# A minibinder against a Microbacterium AbiEi family antitoxin

The starting design was a 63-residue minibinder whose short strand paired with the target's N-terminal strand, while its helices lay across the neighbouring surface. The target was a type IV toxin-antitoxin system AbiEi family antitoxin from Microbacterium, possibly a single domain of it.

Target sequence: MTFVYFPDDALSATELAAARLDGHLIELGAGYLAADSPDTPWMRARSLRPVLGDVLAATHRTAAWVHGALDEAPPRWEVQRCSPHRLHRIPDWRLDYRDLQILPADLVRMAGVHITTPARTVADLARPDTGDPETLAALLSLLPEAATAALDWFRDNPGRPGARAARETLQEWLRTR

Starting binder: MKKNVITAKELAAEFKQDAEEQPGQASALLSQLKVFYAMLMPKLSPEEKKAFEEAIEFLKKRQ

Predicted starting complex, target first:
């Protein structure tokens, strides 16, 4: 039994689109699922493997979507490199790439891909320059413990741009929840 | 190019691998694998069911 399909492997992009219109497949991430397949964090991560490979990590809204905070995938995949070396090519126009390494302590590995931890994802979304208030609210509603974990992350990672505003946002959320 | 298609047996095997590489995630992985098994069981072959059941037992021992 086959669960996930990507264009130009077993089926062409045209064949996948036809199967979707016939109700046999649904879109998920960079691929298609059988229509009766579960949509879980693991499956969302698995669907991004062709995009992320082993050198990119899902961040910001993309990580929030993988963690289950968003119903719909973001329009572009927010990613950062896991590797210490700069990447020469970014292979996909759908990528919103930031050339700043995410260190292993800030990553979980799921389904063969790297995703920022809930704590790091909240920290990133709380920053005014890179964040998204609606996505932050959705992620904190799903995983309220991540607010305190993100404050701990900022304590352990001092001097980050926008950290003061991000910490104030998280402290206010905790006070008024 | 390598095939980017996942089968039921491969999915069960990848859950076991994830739990080995990240022992702290065993409980979360087990919960998700149980969802997959519950939803897919009517369509699974006896061999596929055995692979899922083996993976579930593997994860239970590691949570």
């Amino acid at each position: 039994m086959t669960f996930v399909y990507f264009p130009d492997d077993a089926l062409s992009a045209t064949e996948l689109a036809a199967a979707r219109l016939d109700g046999h497949l649904i879109e998920l991430g960079a691929g298609y699922l059988a229509a009766d397949s579960p949509d879980t964090p693991w499956m969302r991560a698995r669907s991004l493997r062709p995009v992320l490979g082993d050198v990119l990590a899902a961040t910001h809204r993309t990580a929030a979507w993988v963690h289950g905070a968003l119903d719909e995938a973001p329009p572009r995949w927010e990613v950062q490199r896991c590797s210490p070396h700069r990447l020469h090519r970014i292979p996909d126009w759908r990528l919103d790439y930031r050339d700043l390494q995410i260190l292993p302590a800030d990553l979980v590995r799921m389904a063969g891909v790297h995703i920022t931890t809930p704590a790091r994802t909240v920290a990133d979304l709380a920053r005014p320059d890179t964040g998204d208030p609606e996505t932050l609210a959705a992620l904190l509603s799903l995983l309220p413990e991540a607010a305190t974990a993100a404050l701990d992350w900022f304590r352990d990672n001092p001097g980050r741009p926008g950290a003061r505003a991000a910490r104030e946002t998280l402290q206010e959320w905790l006070r008024t929840r | 190019m390598k095939k980017n298609v996942i089968t039921a047996k491969e999915l069960a095997a990848e859950f076991k691998q994830d739990a080995e590489e990240q022992p702290g995630q065993a409980s979360a992985l087990l919960s998700q694998l149980k969802v997959f098994y519950a939803m897919l069981m009517p369509k699974l072959s006896p061999e596929e069911k055995k692979a899922f059941e083996e993976a579930i037992e593997f994860l239970k021992k590691r949570q």

The binder's Ile6, Leu11 and Phe15 covered an aromatic patch formed by target Phe3 and Trp42, and its second helix followed the target loop around Pro38. All structures and binding effects here were computed, and experiments would be needed to confirm them.

## The N-terminus and first helix

The first step, K2Q, was predicted to be neutral. The lysine had only grazed target Asp9, whereas glutamine hydrogen-bonded to target Arg49. The new bond brought no evident benefit, and the change was dropped.

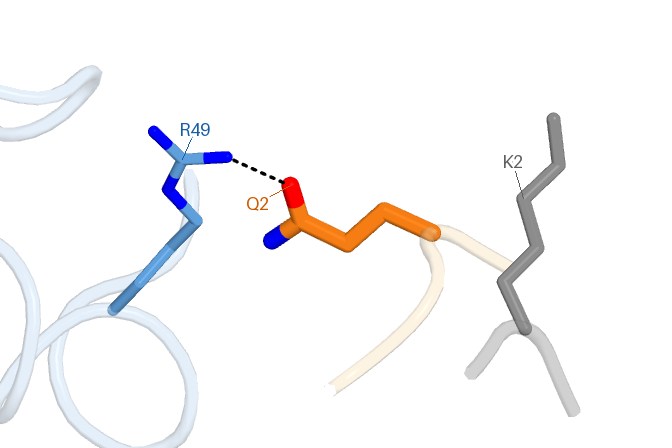
K2Q is shown near target Arg49, with the old side chain gray, the new one orange and target residues blue. Here and below, any dashes link polar atoms that lie close in one sampled model; the text follows the consensus of the predictions, so the two can differ.

With D18K, the modelled interface deteriorated sharply. Asp18, in the binder's first helix, had hydrogen-bonded to target Trp42 and the Ala111 backbone. The variant could not be placed reliably, perhaps because lysine's longer, positive side chain cannot accept hydrogen bonds.

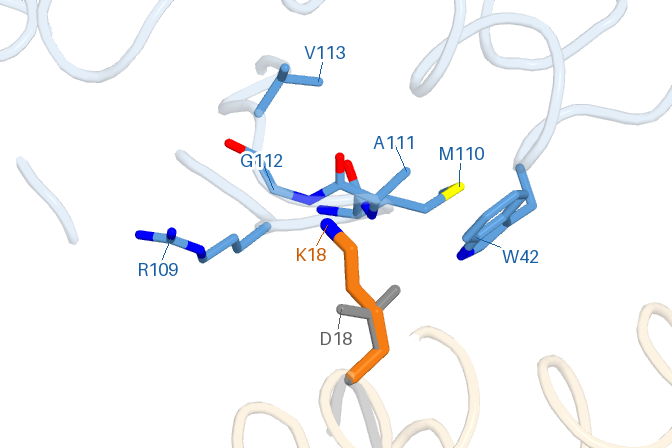
D18K is overlaid on the earlier pose beside target Trp42 and Ala111.

N4K left predicted binding about the same and was not kept. The backbone hydrogen bond to target Asp9 survived, which may explain why this loop position tolerated losing contact with target Phe6.

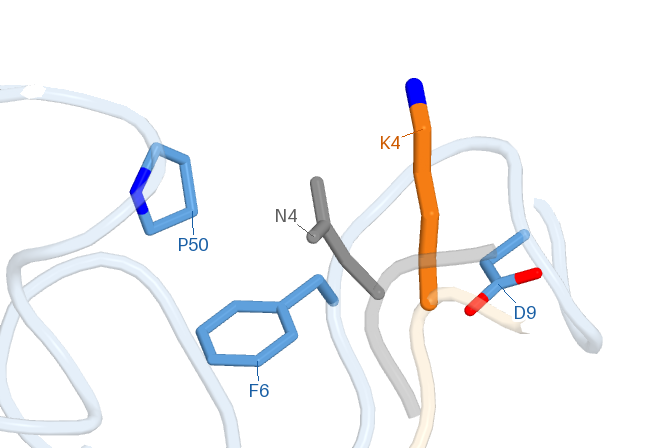
N4K appears with target Phe6, Asp9 and Pro50.

## The second helix and the target's Pro38 loop

M39R was predicted to be beneficial and gave the best design so far. Arginine preserved the methionine's contact with target Pro38 and also reached Asp36. A positive charge probably suited this acidic loop, although no salt bridge appeared.

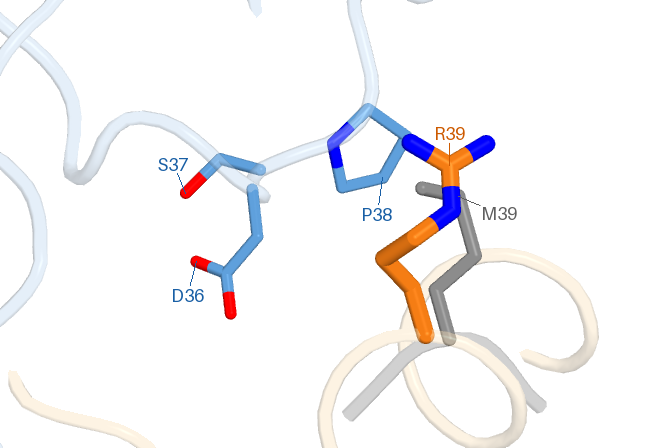
M39R is shown beside target Asp36, Ser37 and Pro38.

On that background, K43F weakened predicted binding. Phenylalanine still touched target Met1 but could not replace the lysine's salt bridge to target Asp36, suggesting that charge mattered here. Binder Ile6 also lost contact with target Trp42.

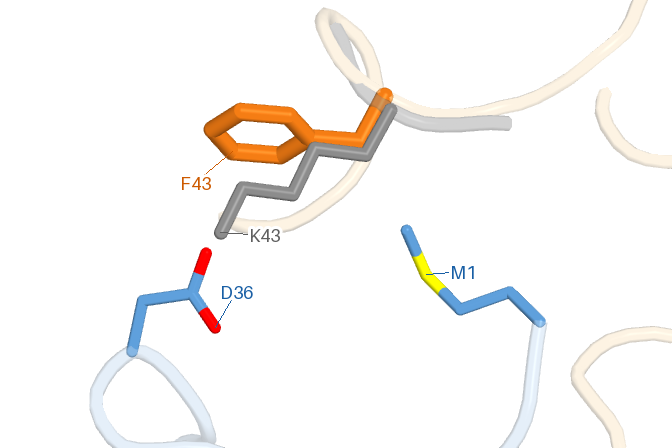
K43F appears with target Met1 and Asp36.

F36Y improved the modelled interface and was carried forward with M39R. The ring still rested against target Pro38, Thr40 and Met43, while tyrosine added hydrogen bonds to Thr40 and the Pro38 backbone. These apparently outweighed the bonds lost by binder Gln22 and Gln32.

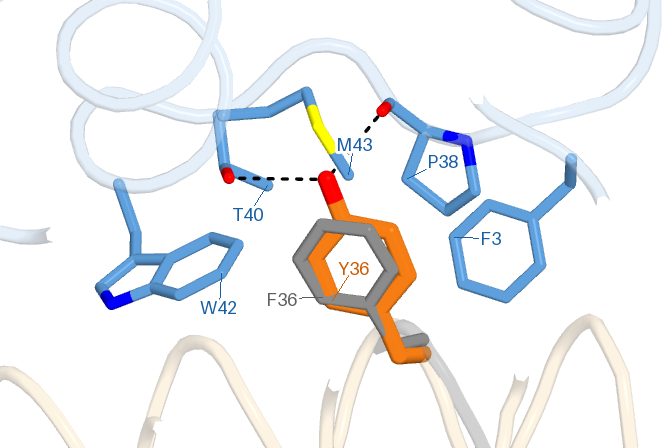
F36Y is shown among target Pro38, Thr40 and Met43.

## The strand and the surface around target Trp42

Together, N4R and Q32H made predicted binding much weaker. Binder Asn4 had formed backbone hydrogen bonds with target Phe6 and Asp9, and binder Gln32 had bonded to the backbone of target Trp42. With no dependable placement for the variant, the loss could not be assigned to either change.

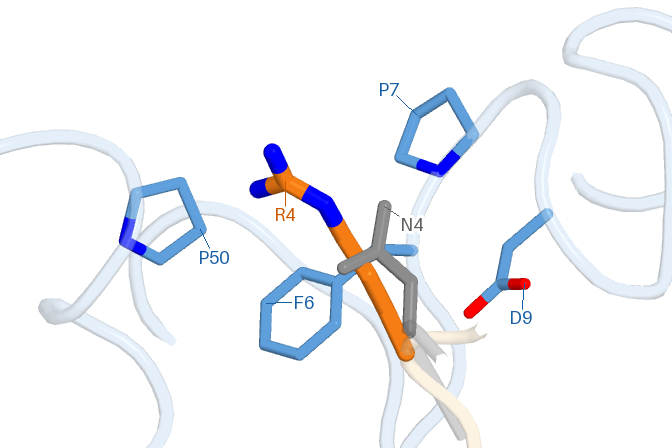
N4R appears with target Phe6, Pro7 and Asp9.

E14I was predicted to be strongly deleterious. Isoleucine maintained contact with target Trp42 but gave up the glutamate's salt bridges to target Arg46 and Arg49. In this pose, the first helix seemed to need a negative charge facing those arginines.

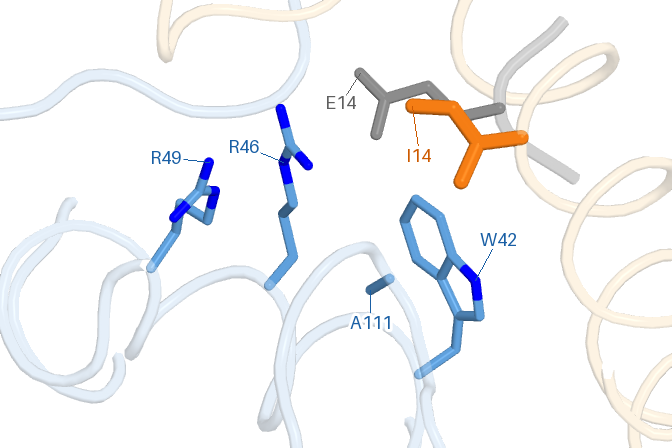
E14I is shown near target Trp42, Arg46 and Arg49.

The next step combined V5I and I6F in the binder's strand, with no appreciable predicted effect. The phenylalanine kept the backbone pairing with target Phe3 and added contacts with Trp42 and Met43. However, binder position 5 lost its backbone bond to target Asp9, and binder Glu14 its salt bridge to target Arg46. Gains and losses may have cancelled, and neither change was kept.

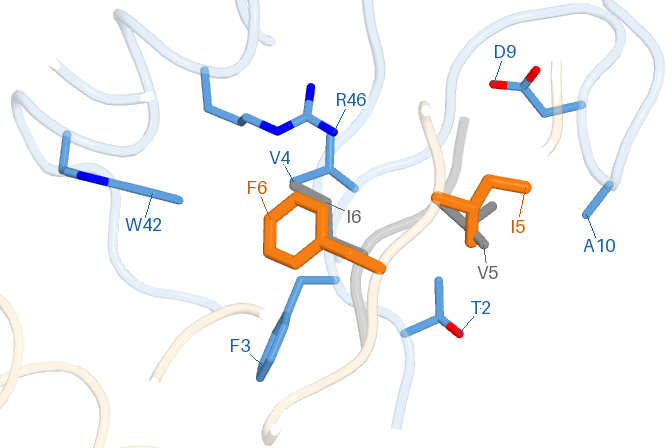
V5I and I6F appear with target Thr2, Phe3, Asp9 and Trp42.

Predicted binding was weaker after L29Q, in the second helix. Leucine had only brushed target Trp42, and glutamine found no lasting partner, so the contacts did not explain the result.

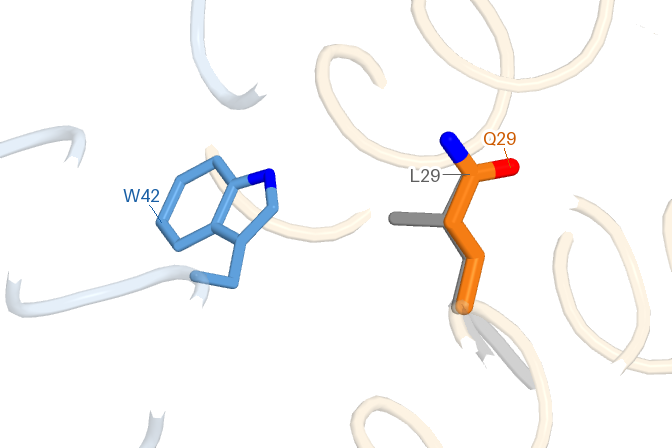
L29Q is shown near target Trp42.

Pairing D18Y with Q32H caused a large deterioration in the modelled interface. The binder's placement became uncertain. Bulky rings may have disrupted the hydrogen bonds that binder Asp18 and Gln32 had made around target Trp42, but neither change was tested alone.

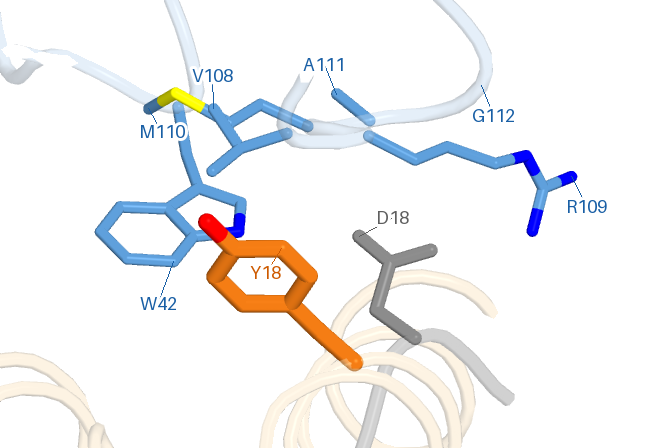
D18Y appears with target Trp42, Arg109 and Ala111.

For L11S with E48Y, predicted binding was far weaker. Binder Leu11 had lain against target Phe3 and Trp42, while Glu48, in the binder's third helix, had bonded to the backbone of target Met1. Neither replacement held a stable contact, and the binder shifted. Lost hydrophobic cover, the lost bond or both could have been responsible.

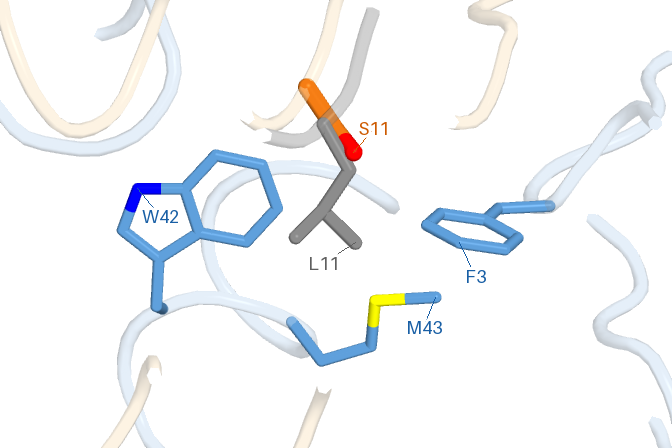
L11S is shown beside target Phe3, Trp42 and Met43.

## The strand and the length of the second helix

V5Y and Y36D together made predicted binding much stronger, giving a new best design so far in a shifted pose. Binder Tyr5 lay against target Thr2 and Val4. Binder Asp36 contacted target Pro41 and hydrogen-bonded to Thr40 and the Trp42 backbone, at the start of a target helix, where exposed backbone NH groups generally suit a carboxylate. Elsewhere, binder Phe15 reached target Met110, and binder Gln22 regained its bond to the backbone of target Arg109. Neither change could be credited alone.

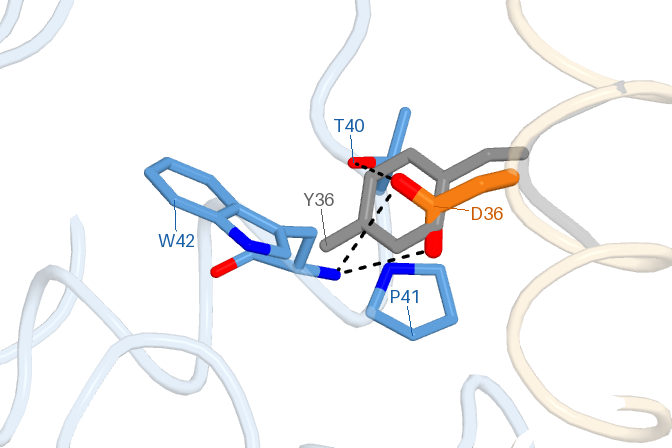
Y36D is shown in the new pose with target Thr40, Pro41 and Trp42.

Made on this new design, I6L with S31K was predicted to be highly deleterious. Leucine retained the strand pairing, but its side chain met target Val4 and Arg46 instead of Phe3 and Trp42. Lysine lost the serine's contact with target Leu143 and its hydrogen bond to Glu145, forming no salt bridge in return. The binder moved again, and its Phe15 left target Met110. Either change might have unsettled the pose.

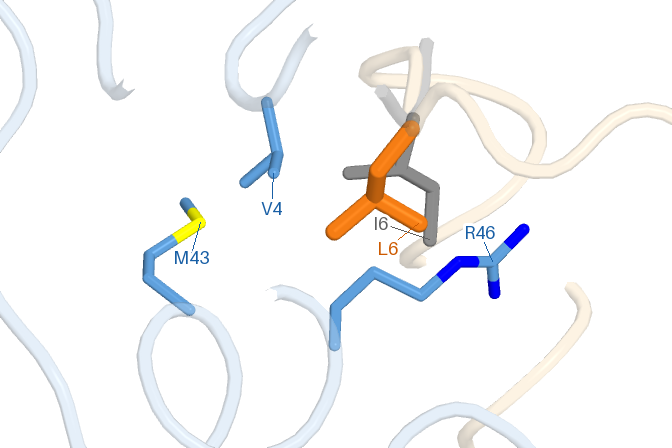
I6L appears with target Val4, Met43 and Arg46.

After A28R, the modelled interface deteriorated. Alanine had sat against target Val108, whereas arginine reached to Thr117. Binder Gln25 lost its bond to the backbone of target Ala105, and binder Ser31 its contact with target Leu143. New salt bridges from binder Asp18 and Glu21 to target Arg109 did not compensate, suggesting that a small residue fitted better.

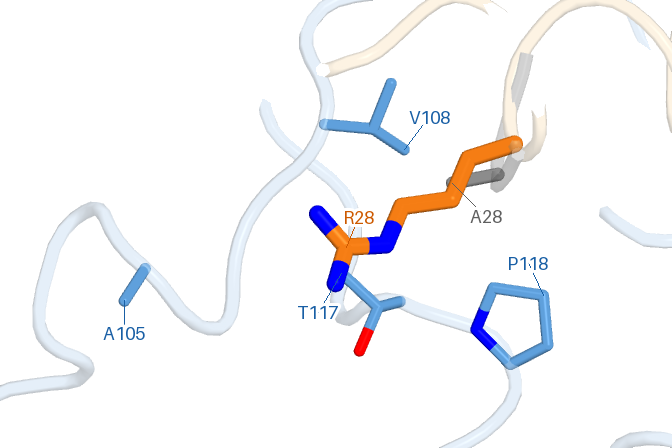
A28R is shown among target Ala105, Val108 and Thr117.

S31L was predicted to be neutral and was not adopted. Leucine gave up the hydrogen bond to target Glu145 but touched Pro118 as well as Leu143 and Glu145, plausibly an even trade of polar for nonpolar contact.

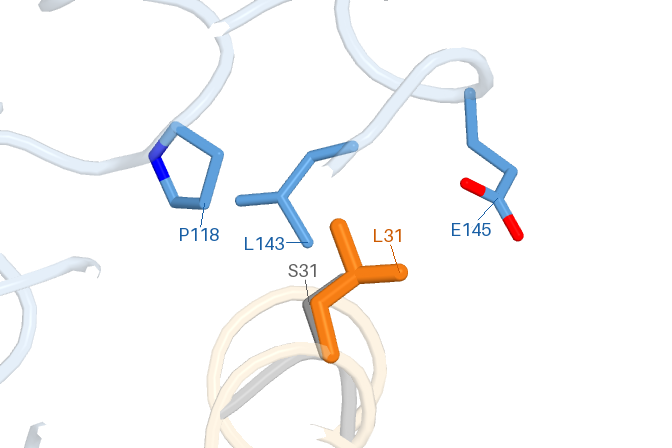
S31L appears with target Pro118, Leu143 and Glu145.

## The interface as a whole

The best design overall carried V5Y, F36D (by way of tyrosine) and M39R. Its interface was modelled with confidence, and its predicted binding was far stronger than at the start.

Final binder: MKKNYITAKELAAEFKQDAEEQPGQASALLSQLKVDYARLMPKLSPEEKKAFEEAIEFLKKRQ

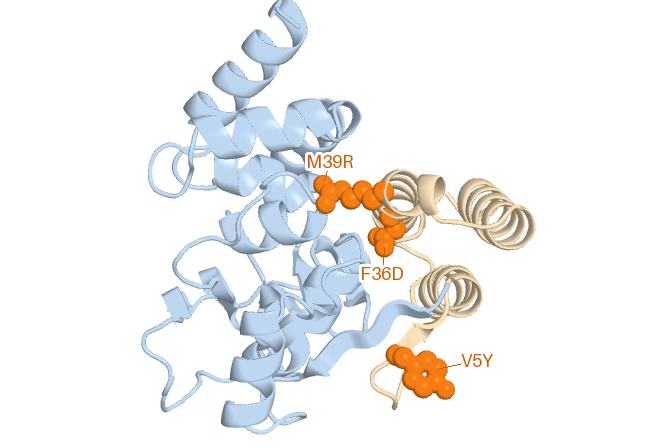
The final complex shows the target in pale blue and the binder in pale orange, with the V5Y, F36D and M39R side chains as orange spheres.

The predictions favored a binder that paired its backbone with the target's N-terminal strand and covered the patch of target Phe3, Trp42 and Met110 with hydrophobic side chains at binder positions 6, 11 and 15. At binder position 36 they favored a hydrogen bond to target Thr40, with aspartate doing best when accompanied by binder Tyr5. Long positive side chains suited positions 39 and 43, facing the acidic loop, where binder Arg39 ultimately formed a salt bridge with target Asp39. Small alanine was preferred to arginine at position 28, while position 31 accepted serine or leucine.

The predictions disfavored phenylalanine at binder position 43, glutamine at 29, and the pairs that replaced Leu11 or Gln32 or combined I6L with S31K. They also argued against removing the acids at binder positions 14 and 18, although that evidence came from the earlier pose: in the final model, Glu14 had no salt bridges and Asp18 no steady contact with the target.